Fitting a nanobody to a Staphylococcus aureus acetyltransferase

How can a binder cover greasy side chains while satisfying the polar groups right beside them? That is the problem at this site on a GNAT family acetyltransferase from Staphylococcus aureus, where leucine, isoleucine and phenylalanine lie among amides, charged side chains and accessible backbone.

Target sequence: MENIEHNYLNNGGQFWLAINNHQNIVGTIGLIRLDNNMSALKKMFVDKGYRNLKIGKKLLDKVIMTCKEQNIDGIYLGTIDKFISAQYFYSNNGFREIKRGDLPSSFPKLDVDNRFYYRNLKD

Starting nanobody: QVQLQESGGGLVQAGGSLRLSCTTSGFISEGDTISWFRQAPGEEREFVGAIIPLLDYTDYADSVKGRFTISRDNAKNTFYLQMNSLKTEDTAVYYCAKAPRMTLSRRAEDWDYWGQGTQVTVSS

Folding the sequences together gives this model.
């Protein structure tokens, strides 16, 4: 069973690590704060040998729980169109696709990202 | 094949500072982990700290936290251990090591590549 640790990045962002019994990191997910109580996902990774073990969903569930505890109203992310499995993953987890123009100005932009998603956490 | 070489060791007075360098040859992936260990005479190798470049995350042993800092140069082929407020018990041979994965292990046997070591001696 993988343990999930919640930590802070050197730059003040937050991250979660899925760690196996050998202390190896087999999955990561990061979160940065944006203006207006929004946030962005960063640095999502799941080791090839662990992709069918729902590690990504476990990590995302921890992020969402923490966001709700911290009164974060929504989560943005960017990805590239070549990562089809990532797009399905986000859609299956309550994210909807949005246009680049829907991103807040505080969203960090990577030139390579061309598909964007948003999940509302206000209920 | 990765080779690691430490430098910057020497003799320093207690309370002083010293910066060690770990120069890497070959490819270092952002998903690799670089660590520092130390070994005093007659003792096992002891974890000092580690950096995971992909996460920009550092971890330190309690005995050095707040005094030692690990960093990486902009060229991404040299890692540093800045040692401040040195104590006589910091005297040891210091090694840099690499794991070809992201790891939080503090056990020496879980690290794959090792440098030759550099001596740090802290005098009272």
């Amino acid at each position: 069973m993988e343990n999930i640790e919640h930590n802070y990045l050197n730059n003040g962002g937050q991250f979660w690590l899925a760690i196996n019994n050998h202390q190896n990191i087999v999955g990561t997910i990061g979160l940065i704060r944006l203006d207006n109580n929004m946030s962005a996902l960063k640095k999502m990774f799941v080791d090839k040998g662990y992709r069918n073990l729902k590690i990504g969903k476990k990590l995302l569930d921890k992020v969402i729980m923490t966001c709700k505890e911290q009164n974060i109203d929504g989560i943005y992310l960017g990805t590239i169109d070549k990562f089809i499995s990532a797009q399905y993953f986000y859609s299956n987890n309550g994210f909807r696709e949005i246009k680049r123009g829907d991103l807040p100005s505080s969203f960090p932009k990577l030139d390579v990202d061309n598909r964007f998603y948003y999940r509302n956490l206000k209920d | 094949q990765v080779q690691l070489q430490e430098s910057g060791g020497g003799l320093v007075q207690a309370g002083g500072s010293l910066r060690l360098s770990c120069t890497t040859s070959g490819f270092i992936s952002e998903g690799d982990t670089i660590s520092w260990f130390r070994q005093a005479p007659g003792e096992e190798r002891e974890f000092v700290g580690a950096i995971i470049p992909l996460l920009d995350y550092t971890d330190y042993a309690d005995s050095v936290k707040g005094r030692f800092t690990i960093s990486r140069d902009n060229a991404k082929n040299t890692f540093y251990l800045q040692m401040n407020s040195l104590k006589t018990e910091d005297t040891a041979v210091y090694y840099c090591a690499k794991a070809p994965r992201m790891t939080l292990s503090r056990r020496a046997e879980d690290w794959d590549y090792w440098g030759q070591g550099t001596q740090v001696t802290v005098s009272s």

Residues are numbered sequentially along each chain, without an antibody numbering scheme. All structures and outcomes here are computed predictions, untested in the laboratory.

At the start, the nanobody's CDR2 loop meets target F15, L17, T28 and K43, while its CDR3 loop meets target I19, Q23, N24, I25 and F45. Each candidate is made from the best design so far and compared with it, and its mutations are carried forward only if it ranks better. Mutated residues always belong to the binder.

1. What does L54->Y do in CDR2, where the leucine holds target K43 through a backbone hydrogen bond? Prediction: The candidate ranks better, and Y54 is carried forward. The tyrosine keeps the backbone bond and also rests against target K43. Lysine has a long hydrocarbon stem beneath its charge, and a broad ring probably covers it better than leucine does.

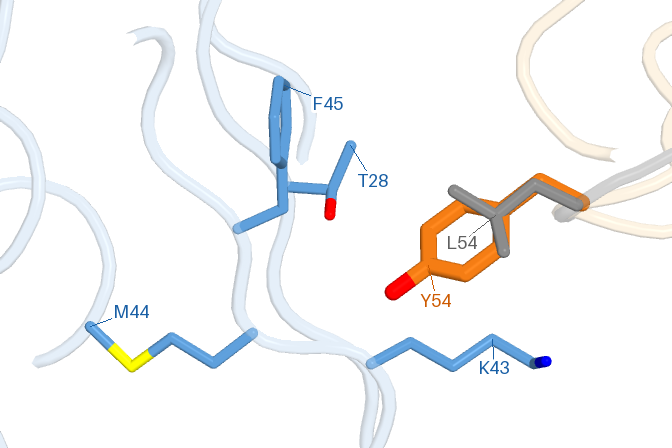
L54->Y is shown with the old side chain in gray, the new one in orange, and target T28, K43, M44 and F45 in blue. The close-ups each come from a single predicted structure, whose polar contacts are dashed; the discussion ignores those that don't recur across predictions.

2. Neither G31 in CDR1 nor P53 in CDR2 has a lasting contact with the target, so what follows from G31->L with P53->L? Prediction: The pair ranks far better, giving a new best design so far. L31 lies against target F45, while L53 still has no stable partner. Binder I52 gains contact with target I25, binder Y54 reaches target F45, and binder L55 trades target L17 for F15. Fuller burial of F45 and a CDR2 freed from proline's constraint are both plausible reasons, but neither mutation can be credited alone.

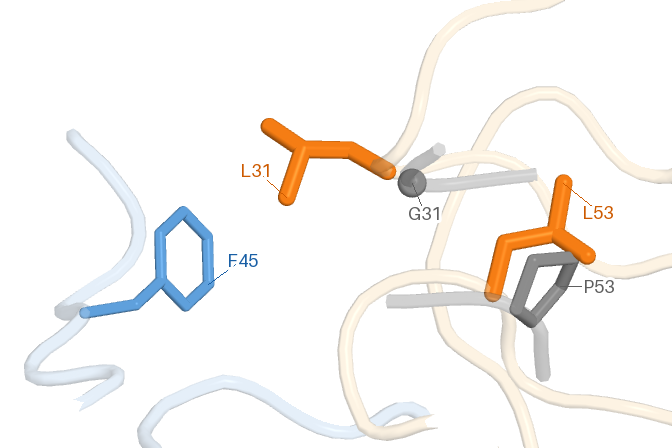
G31->L and P53->L are shown with target F45.

3. I52 touches target I25, and M102 in CDR3 lies against target I25, T28 and F45 while bonding backbone to backbone with I25. How do I52->L and M102->S fare together? Prediction: They rank far worse. L52 and S102 both touch target I25, the backbone bond survives, and binder R101 gains a hydrogen bond to target N24. Serine falls short of target T28 and F45, which is a likely cost, although L52 may contribute.

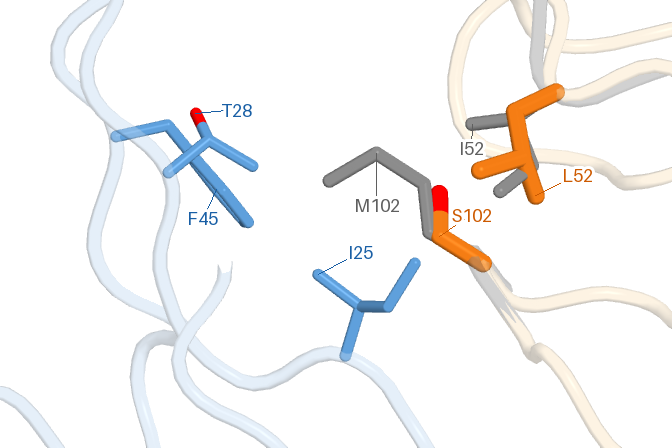
M102->S and I52->L appear beside target I25, T28 and F45.

4. What happens with T103->G, given that this CDR3 threonine hydrogen-bonds to the backbone of target Q23 and both bonds to and leans on target N24? Prediction: The mutation is predicted to weaken binding. Glycine only grazes target Q23, N24 and I25. Threonine's hydroxyl probably suits this polar loop, and glycine may also leave CDR3 more mobile.

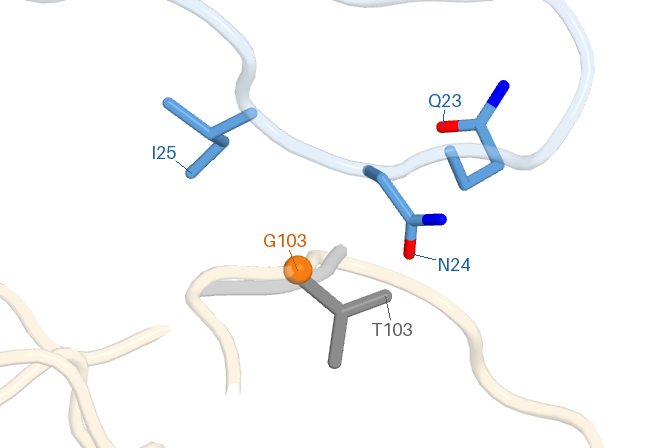
T103->G is drawn with target Q23, N24 and I25.

5. In CDR2, L55 rests on target F15 and T28, and Y57 on target L9 and F15. What comes of L55->K with Y57->Q? Prediction: This candidate is far inferior by the score. It has no reliable placement on the target, so its contacts cannot be read. A charge and an amide are presumably poor covers for these largely nonpolar strands, though their separate effects are unknown.

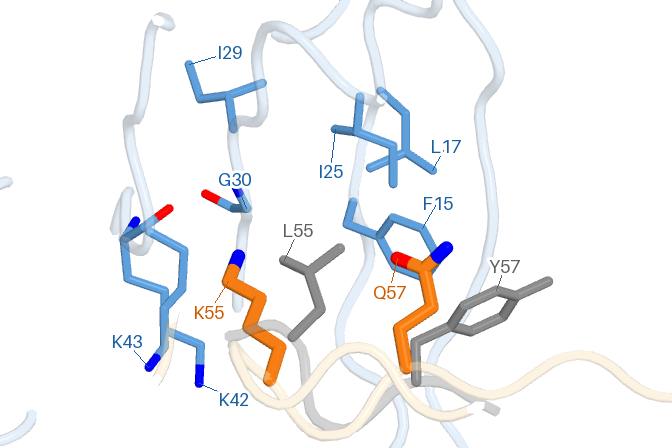
L55->K and Y57->Q are laid onto the earlier design's pose, near target F15, L17, I25 and K43.

6. Y54 touches target K43 and F45 and has a backbone bond to K43, while L104 in CDR3 touches target I19 and I25 and pairs with the backbone of target Q23. What do Y54->M and L104->Y bring? Prediction: The candidate ranks far worse, and the nanobody sits differently. M54 keeps both neighbours but loses the hydrogen bond, and Y104 leaves the leucine's partners to bond with target N10. Tyrosine may be too bulky for the old spot, but either mutation could drive the shift.

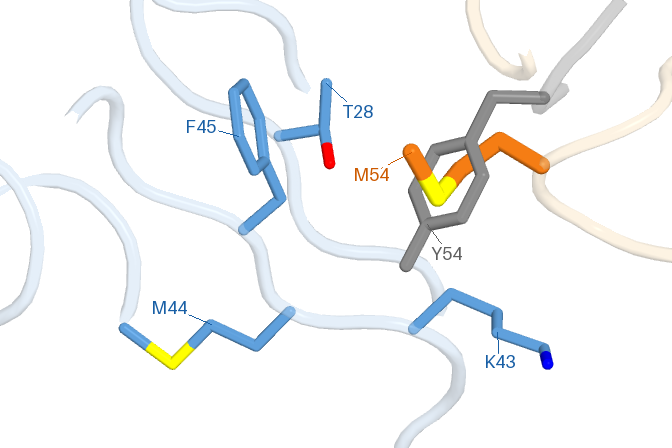
Y54->M is shown among target T28, K43, M44 and F45.

7. How does I52->V, which shortens a CDR2 side chain touching target I25, affect the design? Prediction: It is predicted to be harmless, but with no gain, I52 stays. Valine still reaches target I25, suggesting that isoleucine's extra carbon adds little here.

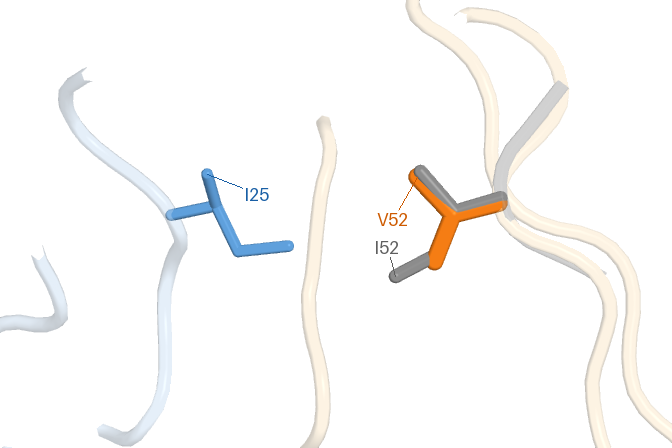
I52->V appears next to target I25.

8. Y54 lies against target K43 and F45, and Y57 against target L9 and F15. What is the effect of Y54->D with Y57->I? Prediction: Together they are predicted to weaken binding greatly, and no dependable arrangement of the complex emerges. Aspartate might seem a match for lysine, but any attraction apparently fails to make up for removing both aromatic rings. The cost cannot be divided between the positions.

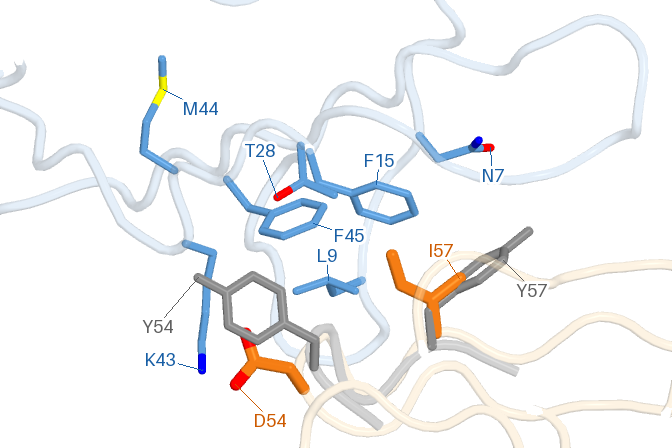
Y54->D and Y57->I are overlaid on the earlier design's pose, with target L9, F15, K43 and F45.

9. S105 in CDR3 only brushes target H22 and Q23, so where does S105->T rank? Prediction: It ranks about the same, and serine is retained. Threonine skims the same residues just as lightly. At this edge of the interface, an added methyl group seems to have little to grip or obstruct.

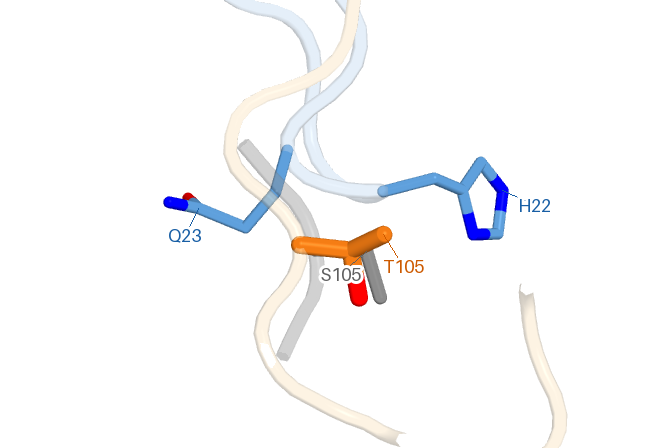
S105->T is drawn beside target H22 and Q23.

10. What if Y54->Q replaces the ring against target K43 and F45, while T103->L replaces the threonine bonded to target Q23 and N24? Prediction: The combination is predicted to be very harmful. Q54 retains only the backbone bond to target K43, and L103 touches target Q23 without the threonine's hydrogen bonds. Binder I52 loses target I25, although binder R101 bonds to target N24. The likely trouble is lost nonpolar contact in one loop together with lost polar contact in the other.

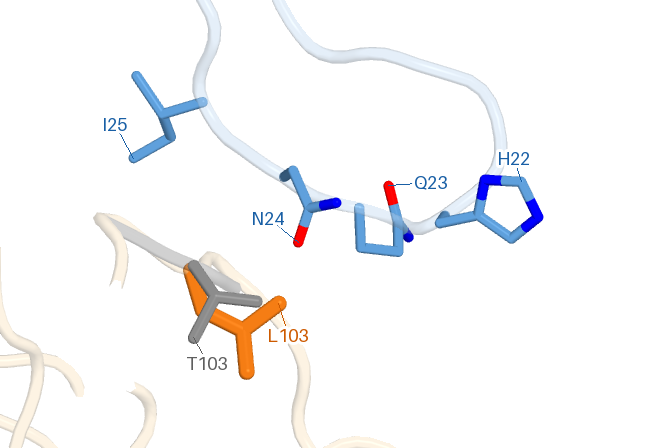
T103->L is shown with target H22, Q23, N24 and I25.

11. L55 meets target F15 and T28, and M102 meets target I25, T28 and F45. How do L55->I and M102->L, both still hydrophobic, compare? Prediction: The candidate ranks worse. I55 touches target F15 and L17, while L102 keeps target I25 and F45 and its backbone bond. Neither reaches target T28, and binder Y54 loses its bond to target K43. Shape therefore seems to matter along with greasiness, though either change in branching could be responsible.

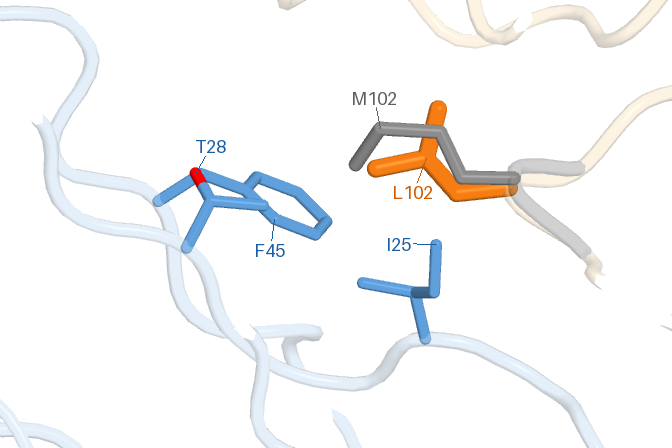
M102->L appears with target I25, T28 and F45.

12. What does L104->D do where leucine sits against target I19 and I25 and bonds to the backbone of target Q23? Prediction: It is predicted to weaken binding sharply. Aspartate keeps the backbone bond and adds a hydrogen bond to target Q23, but gives up the isoleucines and lies near the negative target E5. Binder T103 lets go of target N24, which bonds to binder R101 instead. Charge repulsion and lost hydrophobic contact probably outweigh the new bonds.

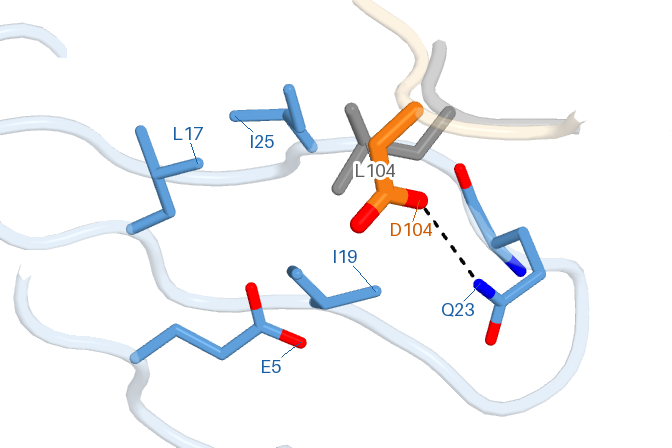
L104->D is drawn among target E5, L17, I19, Q23 and I25.

13. With methionine spanning target I25, T28 and F45, what results from M102->H alone? Prediction: The result is far inferior by the score. Histidine preserves the backbone bond and touches target I25 and F45, but misses target T28, and binder L31 parts from target F45. A rigid, more polar ring seems unable to follow the surface as flexible methionine does.

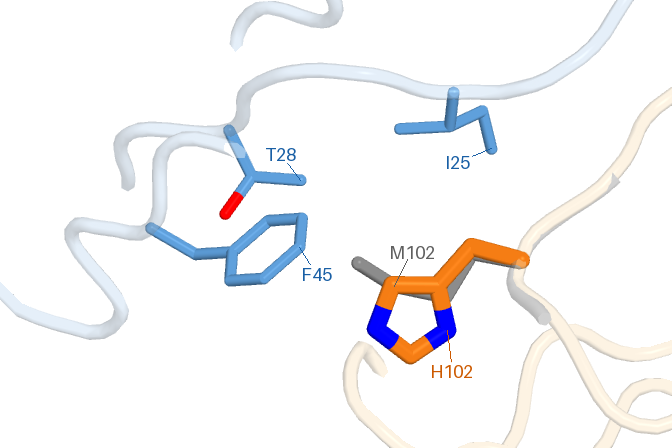
M102->H is shown beside target I25, T28 and F45.

14. How does the design respond to L104->V, at the leucine that touches target I19 and I25? Prediction: Its rank is essentially unchanged, so L104 stays. Valine holds both isoleucines and the backbone bond to target Q23, and also rests against Q23. Close packing with target N24 passes from binder T103 to binder R101. A smaller aliphatic side chain appears sufficient for this patch.

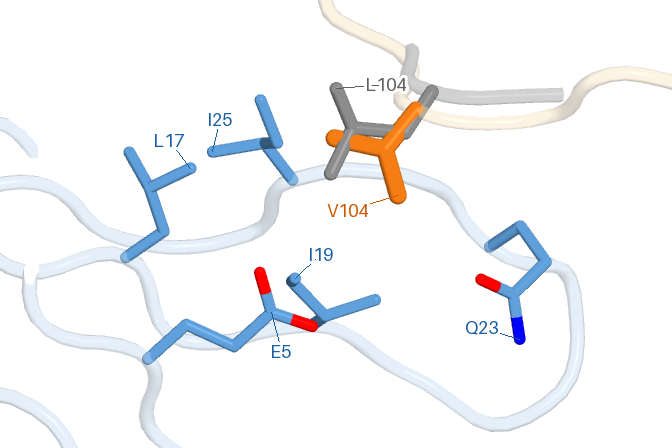
L104->V appears among target E5, L17, I19, Q23 and I25.

15. What happens when M102->Y puts tyrosine where methionine contacts target I25, T28 and F45? Prediction: The candidate ranks far worse. The nanobody's position is too uncertain for contacts to explain why. One possibility is that a large, stiff ring cannot fit here while the backbone stays paired with target I25.

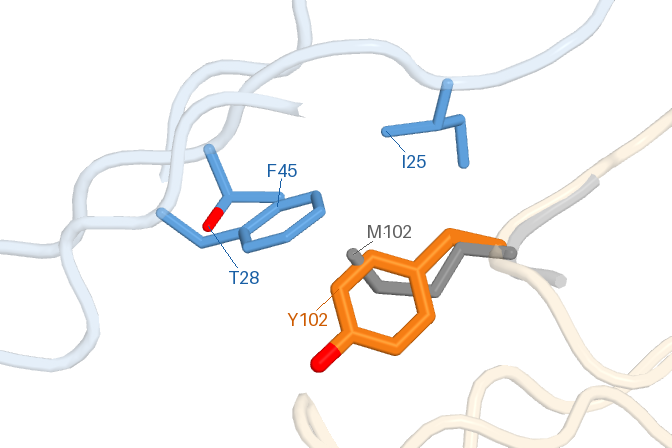
M102->Y is drawn with target I25, T28 and F45.

16. Y57 covers target L9 and F15, and M102 covers target I25, T28 and F45. Where do Y57->M and M102->V leave the design? Prediction: The pair is predicted to be very harmful, and yields no trustworthy bound structure. Valine may lack the reach of the methionine it replaces, and M57 the flat face of tyrosine, but this candidate isolates neither effect.

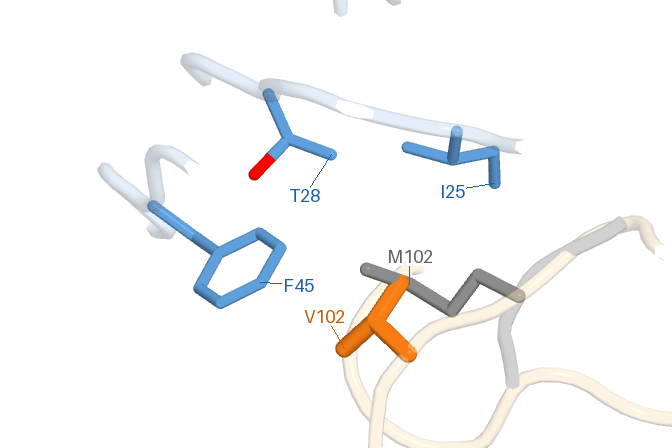
M102->V is shown near target I25, T28 and F45.

17. Y54 rests on target K43 and F45, with a backbone bond to K43. What follows when Y54->F removes its hydroxyl? Prediction: The two designs are about level by the score, and Y54 is kept. Phenylalanine makes the same contacts, although binder I52 slips away from target I25. This suggests that tyrosine's value here lies in its ring.

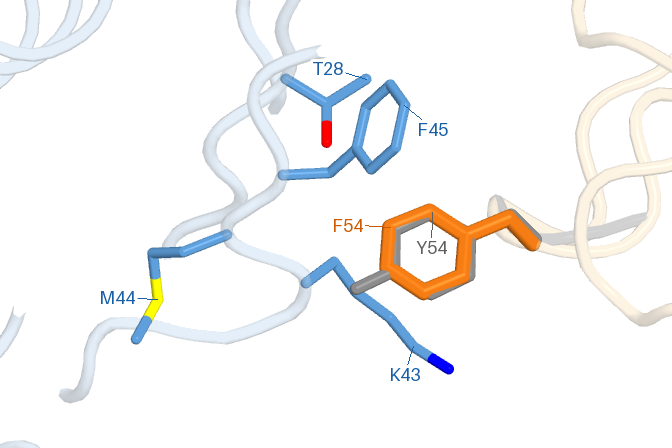
Y54->F appears with target T28, K43, M44 and F45.

18. How does M102->G fare, removing the side chain that touches target I25, T28 and F45? Prediction: It is predicted to weaken binding greatly. Glycine keeps only the backbone bond to target I25. Binder L31 also loses target F45, and binder Y57 loses target L9. Backbone pairing alone seems insufficient, and methionine may help seat the other loops as well as filling its own space.

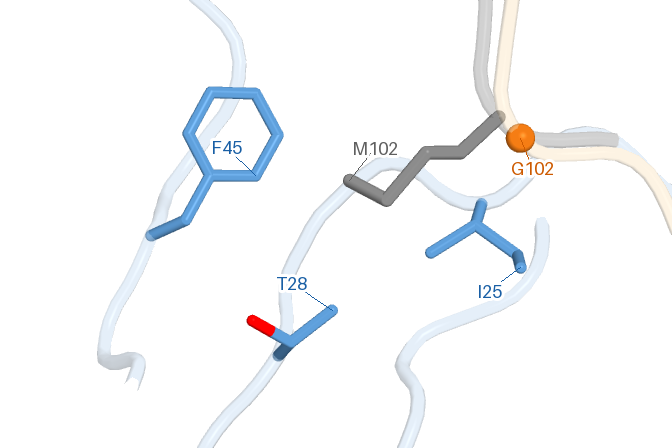
M102->G is drawn beside target I25, T28 and F45.

The best design overall is candidate 2, which carries G31->L, P53->L and L54->Y. It ranks far better than the starting nanobody, and its interface is predicted with confidence.

Final sequence: QVQLQESGGGLVQAGGSLRLSCTTSGFISELDTISWFRQAPGEEREFVGAIILYLDYTDYADSVKGRFTISRDNAKNTFYLQMNSLKTEDTAVYYCAKAPRMTLSRRAEDWDYWGQGTQVTVSS

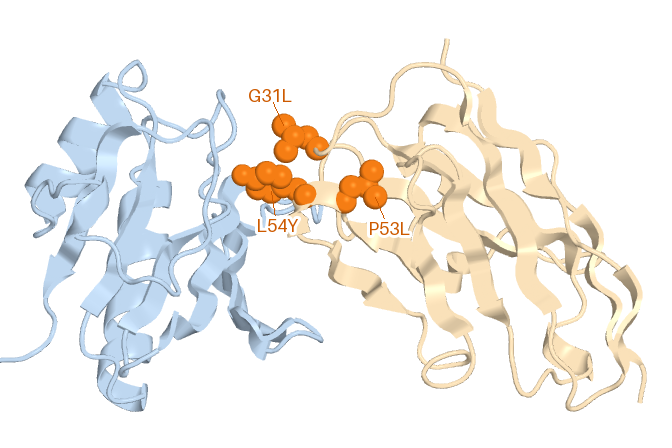
The whole final complex is shown with the target in pale blue, the binder in pale orange, and side chains that differ from the start as orange spheres.

What does this target want from a binder? The predictions favor well-fitted hydrophobic side chains around a CDR3 whose backbone pairs with target Q23 and I25. Methionine is preferred at binder position 102, where it spans target I25, T28 and F45. Histidine, tyrosine and glycine each rank far worse there, and every paired change involving it also loses ground. Position 103 favors threonine, which hydrogen-bonds to target Q23 and N24. Position 104 takes leucine or valine against target I19 and I25.

In CDR2, the predictions favor tyrosine or phenylalanine at 54, against target K43 and F45, and accept isoleucine or valine at 52. They support keeping binder L55 and Y57 over target F15, and including binder L31 together with L53, although that evidence comes only from paired mutations. Binder position 105 accepts serine or threonine.

The predictions argue against a negative charge near target E5, against glycine at binder 102 or 103, and against trading nonpolar contacts for polar side chains, even when the backbone hydrogen bonds survive.